Engineer: What gives this site its character?

Analyst: A phenylalanine on a helix, with a proline and a histidine close by. It offers an antibody an aromatic, greasy surface edged with charge. The target is the HTH araC/xylS-type domain-containing protein from Bacilli, which belongs to a family of DNA-binding transcription regulators.

Engineer: Here are the sequences, both numbered sequentially along each chain, not by an antibody scheme.
Target: MNENDTKRLVNKTEDYIEQHLADPITLAELAANVHLSPFHFHRIFTQYSDETLKAFVTRFKLERAAIYFGISNGQVTD
Starting antibody, VH and VL: VH: QVQLQQSGAELVRPGTSVKVSCKASGYTFTDYTMQWIKQRPGQGLEWIGVIFLEFDASDYNANFKGKATLTADKSSSIVYMQLSSLTSDDSAVYFCARASDEDPTYLAYWGQGTTLTVSS VL: DVVMTQTPLSLPVSLGDQASISCSSSQSLLSSKGDNLLHWYLQKPGQSPKLLIYKASNRASGVPDRFSGSGSGTYFTLKISRVEAEDLGVYFCSQGMFDQDTFGGGTKLEIK
I'll write binder residues with H: or L:, so a residue with no prefix is the target's.

Analyst: Then that phenylalanine is F39. In the starting model H:Q35, H:W47, H:V50, H:F52 and H:D59 all touch it. Nearby, L:D101 forms a salt bridge with R43, and H:E54 and H:F55 reach K54. Everything here, poses and binding effects alike, is computed from modeled structures and has not been tested at the bench.

Engineer: The first step has two swaps in light-chain CDR3: G to R at position L:96 and D to E at position L:99. L:G96 makes a backbone H-bond to R43, and L:D99 touches S37. What happens?

Analyst: The pair is strongly disfavored by the calculation, so the start remains the current lead. The model finds no position for this binder that can be trusted, so there are no new contacts to read. One likely problem is that R brings bulk and positive charge close to R43, which is also positive.

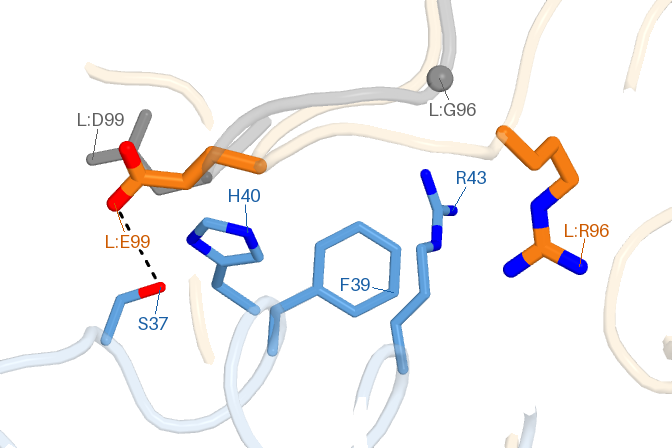
L:G96R and L:D99E near S37, F39, H40 and R43, with the old side chains in gray, the new ones in orange and the target's residues in blue. Here and below, any dashes link polar atoms that lie close in one sampled model; the description keeps to bonds found in a majority of the models.

Engineer: Next, F to W at position H:55 in CDR2, P to L at position H:104 in CDR3, and S to N at position L:31 in CDR1. H:F55 touches L27, L53 and K54; H:P104 touches R43, T46 and Q47; L:S31 has no steady contact.

Analyst: Predicted affinity rises, and all three swaps enter the current lead. H:W55 now also reaches T26, L30 and V57. H:L104 gains a backbone H-bond to R43 but keeps only T46 of its old contacts, while L:N31 grazes M1, Q47 and Y48. The larger aromatic ring probably covers more of the greasy patch, though the step doesn't separate the three.

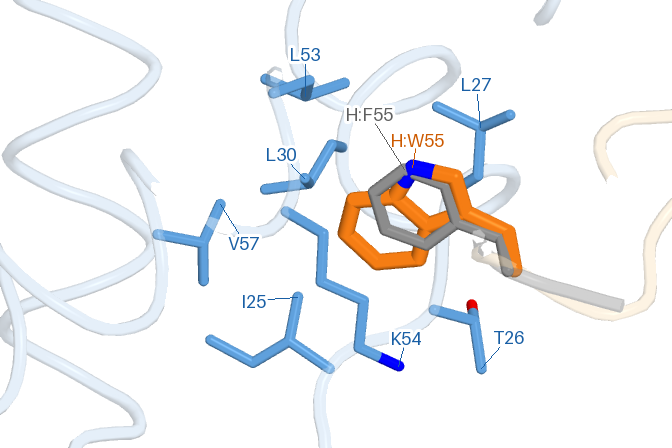
H:F55W beside I25, T26, L27, L30, L53, K54 and V57.

Engineer: Now Q to E at position H:35 and F to H at position H:52. H:Q35 touches F39; H:F52 lies against L27, P38, F39 and H42. Does the site tolerate a more polar ring?

Analyst: The score barely moves, and the current lead stays. H:E35 still touches F39. H:H52 loses P38 but adds an H-bond to H42, which may offset the lost contact.

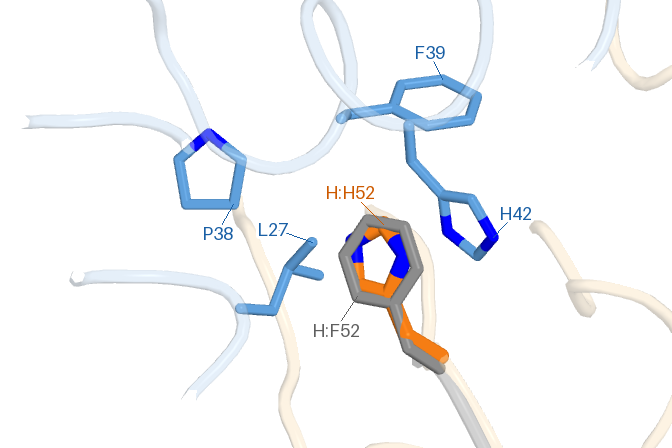
H:F52H with L27, P38, F39 and H42.

Engineer: This step puts W back to F at position H:55, with Y to F at position H:106 and M to S at position L:97. H:W55 covers T26, L27, L30, L53, K54 and V57, H:Y106 touches nothing steadily, and L:M97 makes a backbone H-bond to H40.

Analyst: The result is inferior by the score, so H:W55 stays in the current lead. H:F55 keeps only L27, L53 and K54. H:F106 still has no steady contact, and L:S97 keeps the backbone bond. The smaller ring's reduced coverage is a plausible cause, but L:S32 also loses contacts with E3 and Y48.

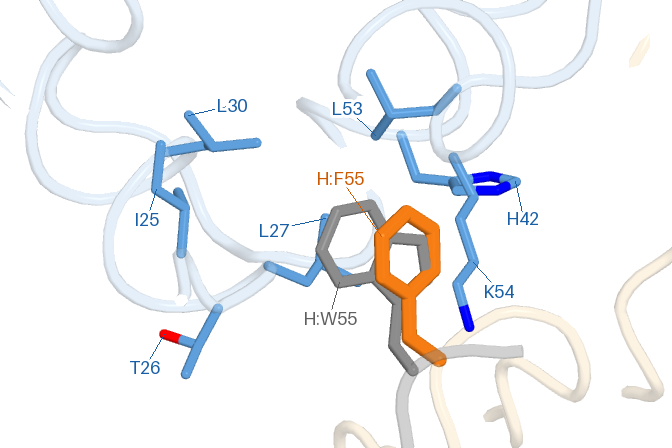
H:W55F near I25, T26, L27, L30, H42, L53 and K54.

Engineer: What about W to M at position H:55, S to V at position L:32 and F to L at position L:98? L:S32 bonds to M1 backbone to backbone, H-bonds to T6 and Y48, and touches N2 and E3. L:F98 touches H40 and makes a backbone H-bond to R43.

Analyst: This binder is much less likely to bind, by the model, and the current lead holds. No reliable pose emerges. M is greasy but lacks W's broad aromatic surface, and V's side chain cannot H-bond as S's can. Either could contribute, as could L:F98L.

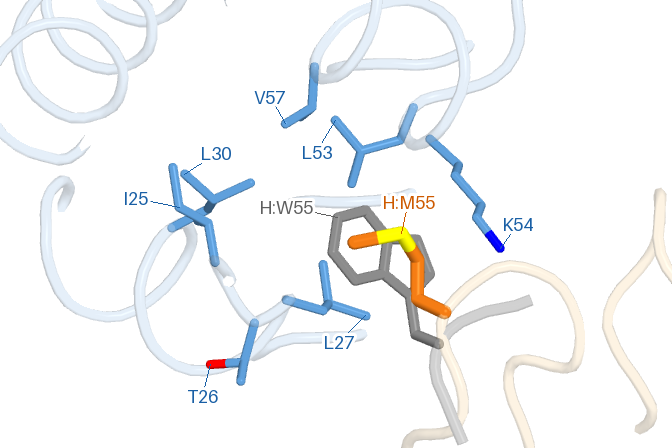
H:W55M with I25, T26, L27, L30, L53, K54 and V57.

Engineer: And W to E at position H:55, again with F to L at position L:98? The old residues make the same contacts as before.

Analyst: It ranks far lower, leaving the current lead in place. Again the binder can't be placed with confidence. A charged side chain is a poor match for L27, L30, L53 and V57, though L:F98L may share the blame.

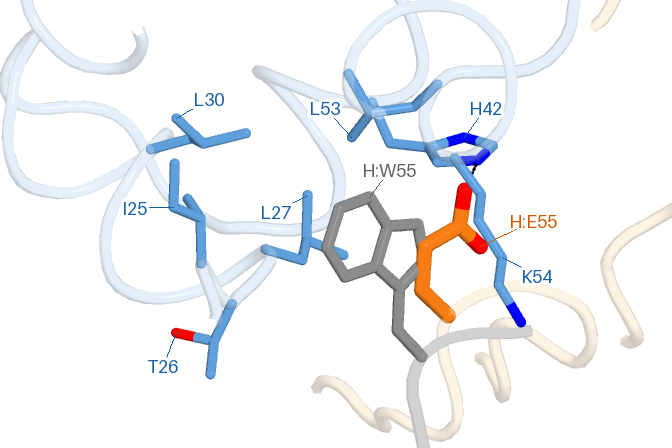
H:W55E facing I25, T26, L27, L30, H42, L53 and K54.

Engineer: Then W to F at position H:55 once more, this time with M to L at position L:97, where the backbone bonds to H40.

Analyst: Predicted affinity falls sharply, and the current lead is unchanged. H:F55 again keeps only L27, L53 and K54. L:L97 retains its bond to H40, but L:F98 loses both H40 and R43. The smaller ring gives up coverage here too; the steeper drop than in the earlier return to F may involve L:M97L, which the contacts alone can't prove.

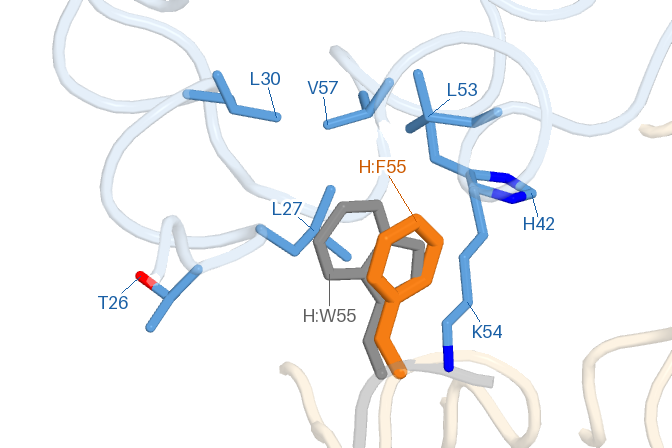
H:W55F alongside T26, L27, L30, H42, L53, K54 and V57.

Engineer: The next step combines F to Y at position H:52, D to E at position H:59 and M to P at position L:97. H:F52 touches L27, P38, F39 and H42. H:D59 touches P38 and F39, and its side chain H-bonds to F39's backbone. L:M97 bonds to H40 through its own backbone.

Analyst: The trio is heavily disfavored by the calculation, and the current lead survives. H:Y52 touches L27 and H42 and H-bonds to F39's backbone, while H:E59 keeps only P38. L:P97 still bonds to H40, but L:F98 loses its bond to R43. E has the same charge as D but is longer, which may explain its lost hold on F39.

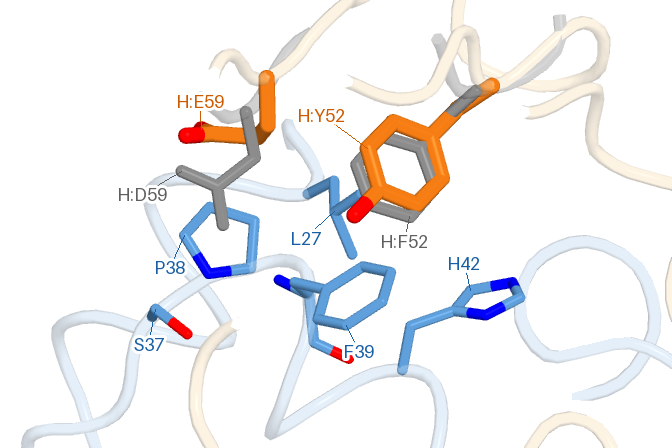
H:F52Y and H:D59E around L27, S37, P38, F39 and H42.

Engineer: F to Y at position H:52 comes again, now with D to A at position H:31 and T to L at position H:105. H:D31 only brushes T52, and H:T105 only brushes R43 and Q47.

Analyst: This one is also far inferior by the score, and the current lead stands. With no dependable pose, the contacts can't explain the failure or assign it to one swap.

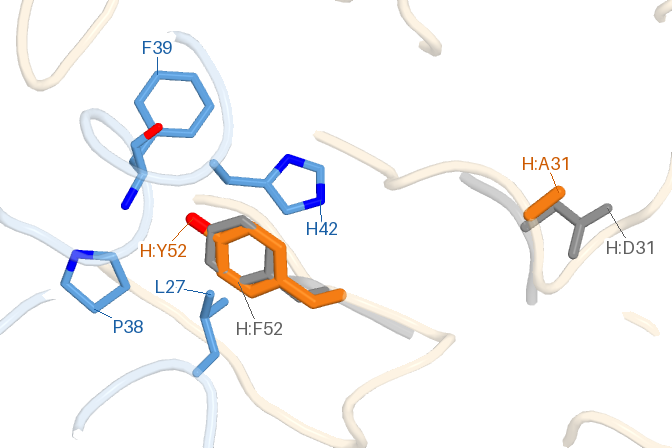
H:F52Y and H:D31A, drawn with L27, P38, F39 and H42.

Engineer: Now two neighbors in heavy-chain CDR3: D to K at position H:101 and E to L at position H:102. Neither old residue has a steady contact.

Analyst: The pair ranks higher and becomes the current lead. H:K101 touches T52. H:L102 touches D50, E51 and T52 and makes a backbone H-bond to T46. Removing two negative charges near the acidic D50 and E51 probably helps.

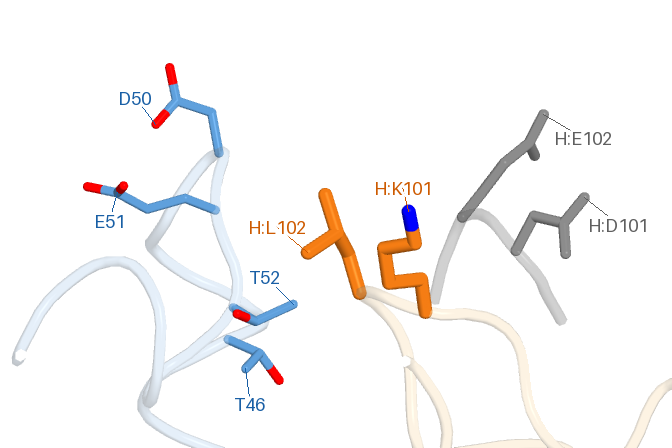
H:D101K and H:E102L near T46, D50, E51 and T52, with the old binder laid onto the new pose.

Engineer: Next, D to L at position H:59 and N to H at position L:31. H:D59 touches P38 and F39 and H-bonds to F39's backbone; L:N31 now H-bonds to Q47.

Analyst: The combination is much less likely to bind, by the model, so the current lead remains. The pose is too uncertain to read. L's side chain cannot replace D's H-bond to F39, a likely cost, but L:N31H is not ruled out.

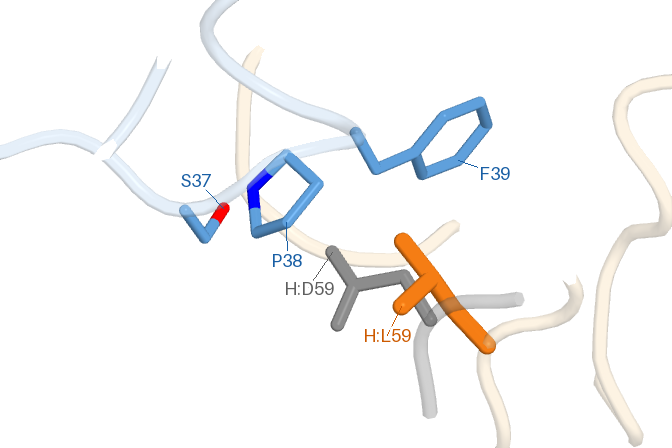
H:D59L beside S37, P38 and F39.

Engineer: A smaller change follows: E to D at position H:54, with L to V at position L:30. H:E54 touches K54, and L:L30 has no steady contact.

Analyst: It is superior by the score, and both swaps join the current lead. H:D54 still touches K54 and keeps the negative charge that suits a lysine. L:V30 remains without a steady contact, so the contacts don't show where the gain comes from.

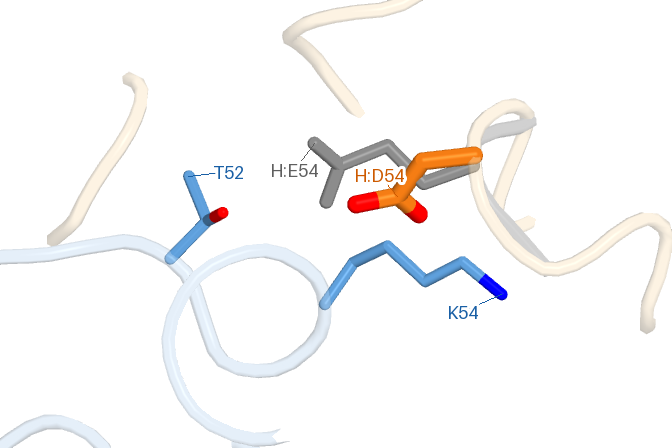
H:E54D with T52 and K54.

Engineer: Then L to P at position H:53 and L to T at position H:104. H:L53 touches nothing steadily. H:L104 touches F39 and H42 and makes a backbone H-bond to R43.

Analyst: Predicted affinity rises again, and the current lead takes both. H:T104 keeps F39 and the backbone bond, loses H42, and adds a side-chain H-bond to R43. That polar contact may help. H:P53 still touches nothing, and H:Q35 drops its contact with F39.

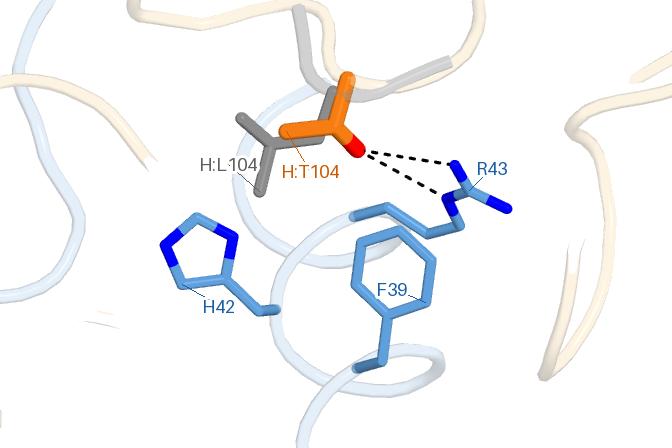
H:L104T near F39, H42 and R43.

Engineer: What if D becomes G at position H:54 and A becomes Y at position H:57? H:D54 touches K54, and H:A57 only grazes L27.

Analyst: That ranks far lower, and the current lead is kept. H:Y57 gains L27 and P38, but H:F52 and H:D59 both lose P38, and H:W55 loses V57. H:G54 has only a backbone H-bond to K54. Losing the negative charge opposite K54 probably hurts, though the bulky Y may too.

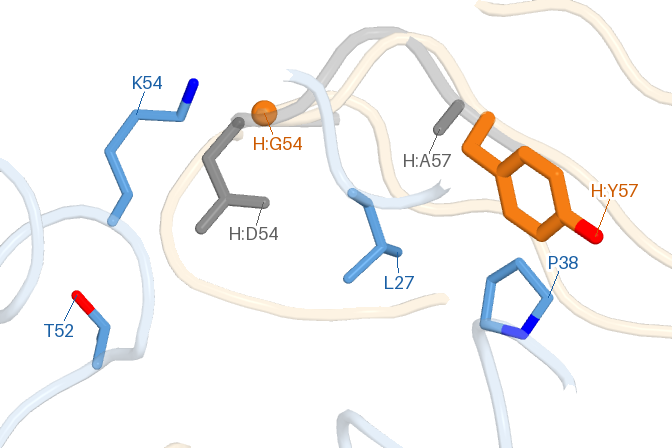
H:D54G and H:A57Y around L27, P38, T52 and K54.

Engineer: Three swaps now: L to F at position H:102, S to Y at position L:32 and G to L at position L:96. H:L102 touches D50 and E51 and bonds to T46 through its backbone, L:S32 touches N2 and E3, and L:G96 makes a backbone H-bond to R43.

Analyst: The set is disfavored by the calculation, and the current lead stays. L:Y32 adds T6, Q47 and Y48, with an H-bond to Q47's backbone. L:L96 adds F39 and keeps its bond to R43. H:F102 loses the bond to T46, while H:T104 and L:F98 lose theirs to R43. Those lost polar contacts may outweigh the added surface.

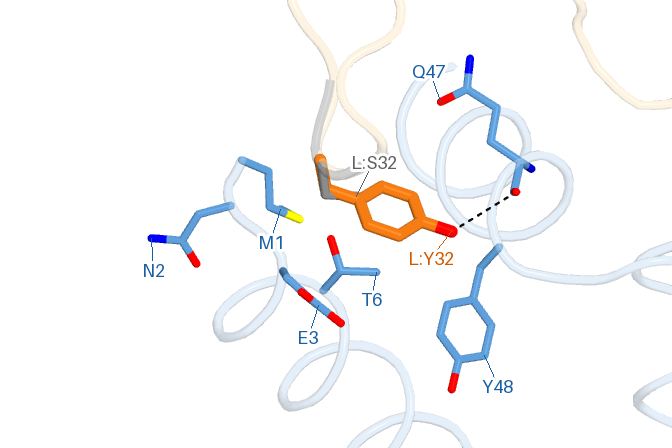
L:S32Y with M1, N2, E3, T6, Q47 and Y48.

Engineer: Next, T to Y at position H:104 and Q to T at position L:100. H:T104 touches F39 and H-bonds to R43 through both backbone and side chain; L:Q100 only brushes F39 and R43.

Analyst: This version is inferior by the score, so H:T104 stays in the current lead. H:Y104 touches H42 and T46 and keeps the backbone bond, but loses F39 and the side-chain bond to R43. The bulkier ring may fit less well here. L:T100 makes the same faint contacts as before.

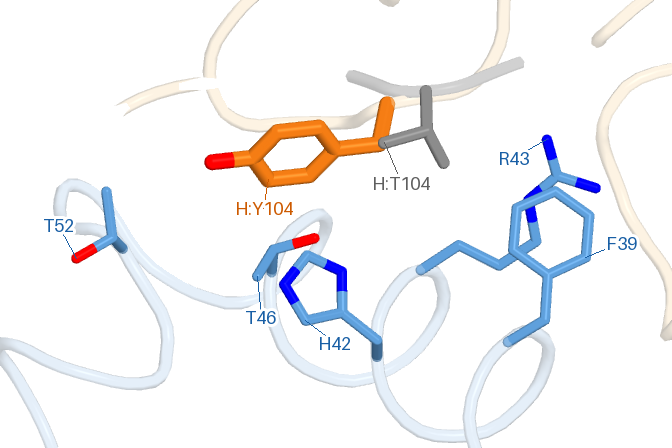
H:T104Y facing F39, H42, R43, T46 and T52.

Engineer: And D to E at position H:31 with S to D at position L:32? H:D31 brushes T52, and L:S32 touches N2 and E3.

Analyst: There is no meaningful shift in the ranking, and the current lead is retained. H:E31 still only brushes T52. L:D32 adds M1 and Y48 and H-bonds to T6 and to the backbones of N2 and E3. Why those extra contacts bring no predicted gain is unclear.

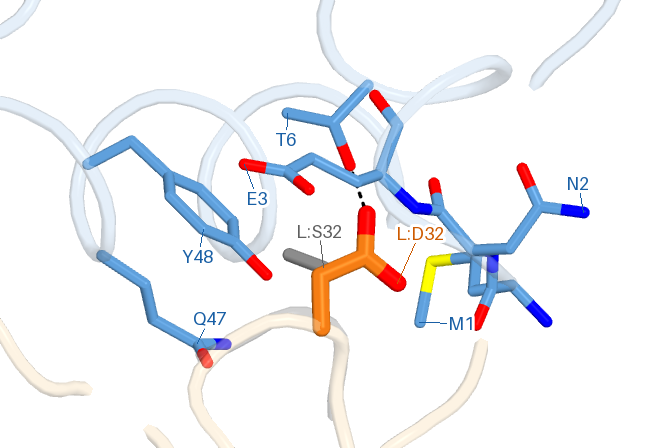
L:S32D among M1, N2, E3, T6, Q47 and Y48.

Engineer: That was the last step. Which design stands?

Analyst: The best is the lead set by H:L53P with H:L104T, which also carries the swaps accepted earlier. It ranks far above the start, with a confidently modeled interface.
Final antibody, VH and VL: VH: QVQLQQSGAELVRPGTSVKVSCKASGYTFTDYTMQWIKQRPGQGLEWIGVIFPDWDASDYNANFKGKATLTADKSSSIVYMQLSSLTSDDSAVYFCARASKLDTTYLAYWGQGTTLTVSS VL: DVVMTQTPLSLPVSLGDQASISCSSSQSLVNSKGDNLLHWYLQKPGQSPKLLIYKASNRASGVPDRFSGSGSGTYFTLKISRVEAEDLGVYFCSQGMFDQDTFGGGTKLEIK

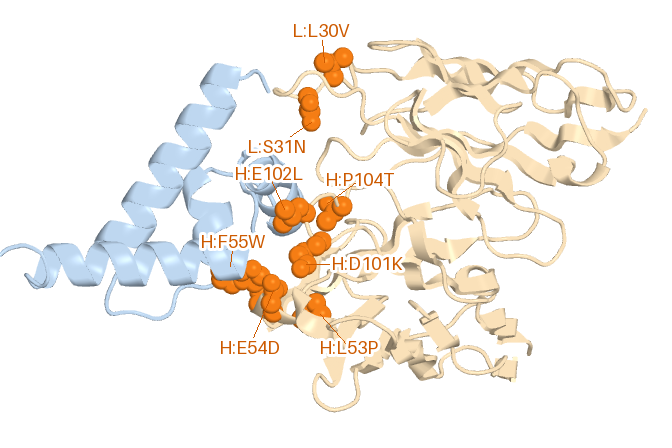
The whole final complex, with the target in pale blue, the binder in pale orange and the side chains that differ from the start as orange spheres.

Engineer: So what does this target want from a binder?

Analyst: The predictions favor a large aromatic at H:55, over L27, L30, L53 and V57: W does best, while F, M and E all sit in weaker designs. Around F39, they favor an aromatic at H:52, where F is the safest choice, H is tolerated, and Y appears only in failed combinations. D at H:59 holds F39's backbone, and neither E nor L replaces it successfully.

Engineer: And the charged edge?

Analyst: Keep an acid at H:54 to face K54, and avoid G there. Near D50 and E51, K at H:101 and L at H:102 are favored over the original acids. For R43, keep L:D101's salt bridge, which was never varied, a small polar T at H:104, and G at L:96, where both larger replacements coincide with losses. Keeping F at L:98 also looks prudent, though L was tried there only alongside changes at H:55. At L:32, extra contacts bring no predicted gain. Most swaps came in groups, so these are leanings, not isolated effects.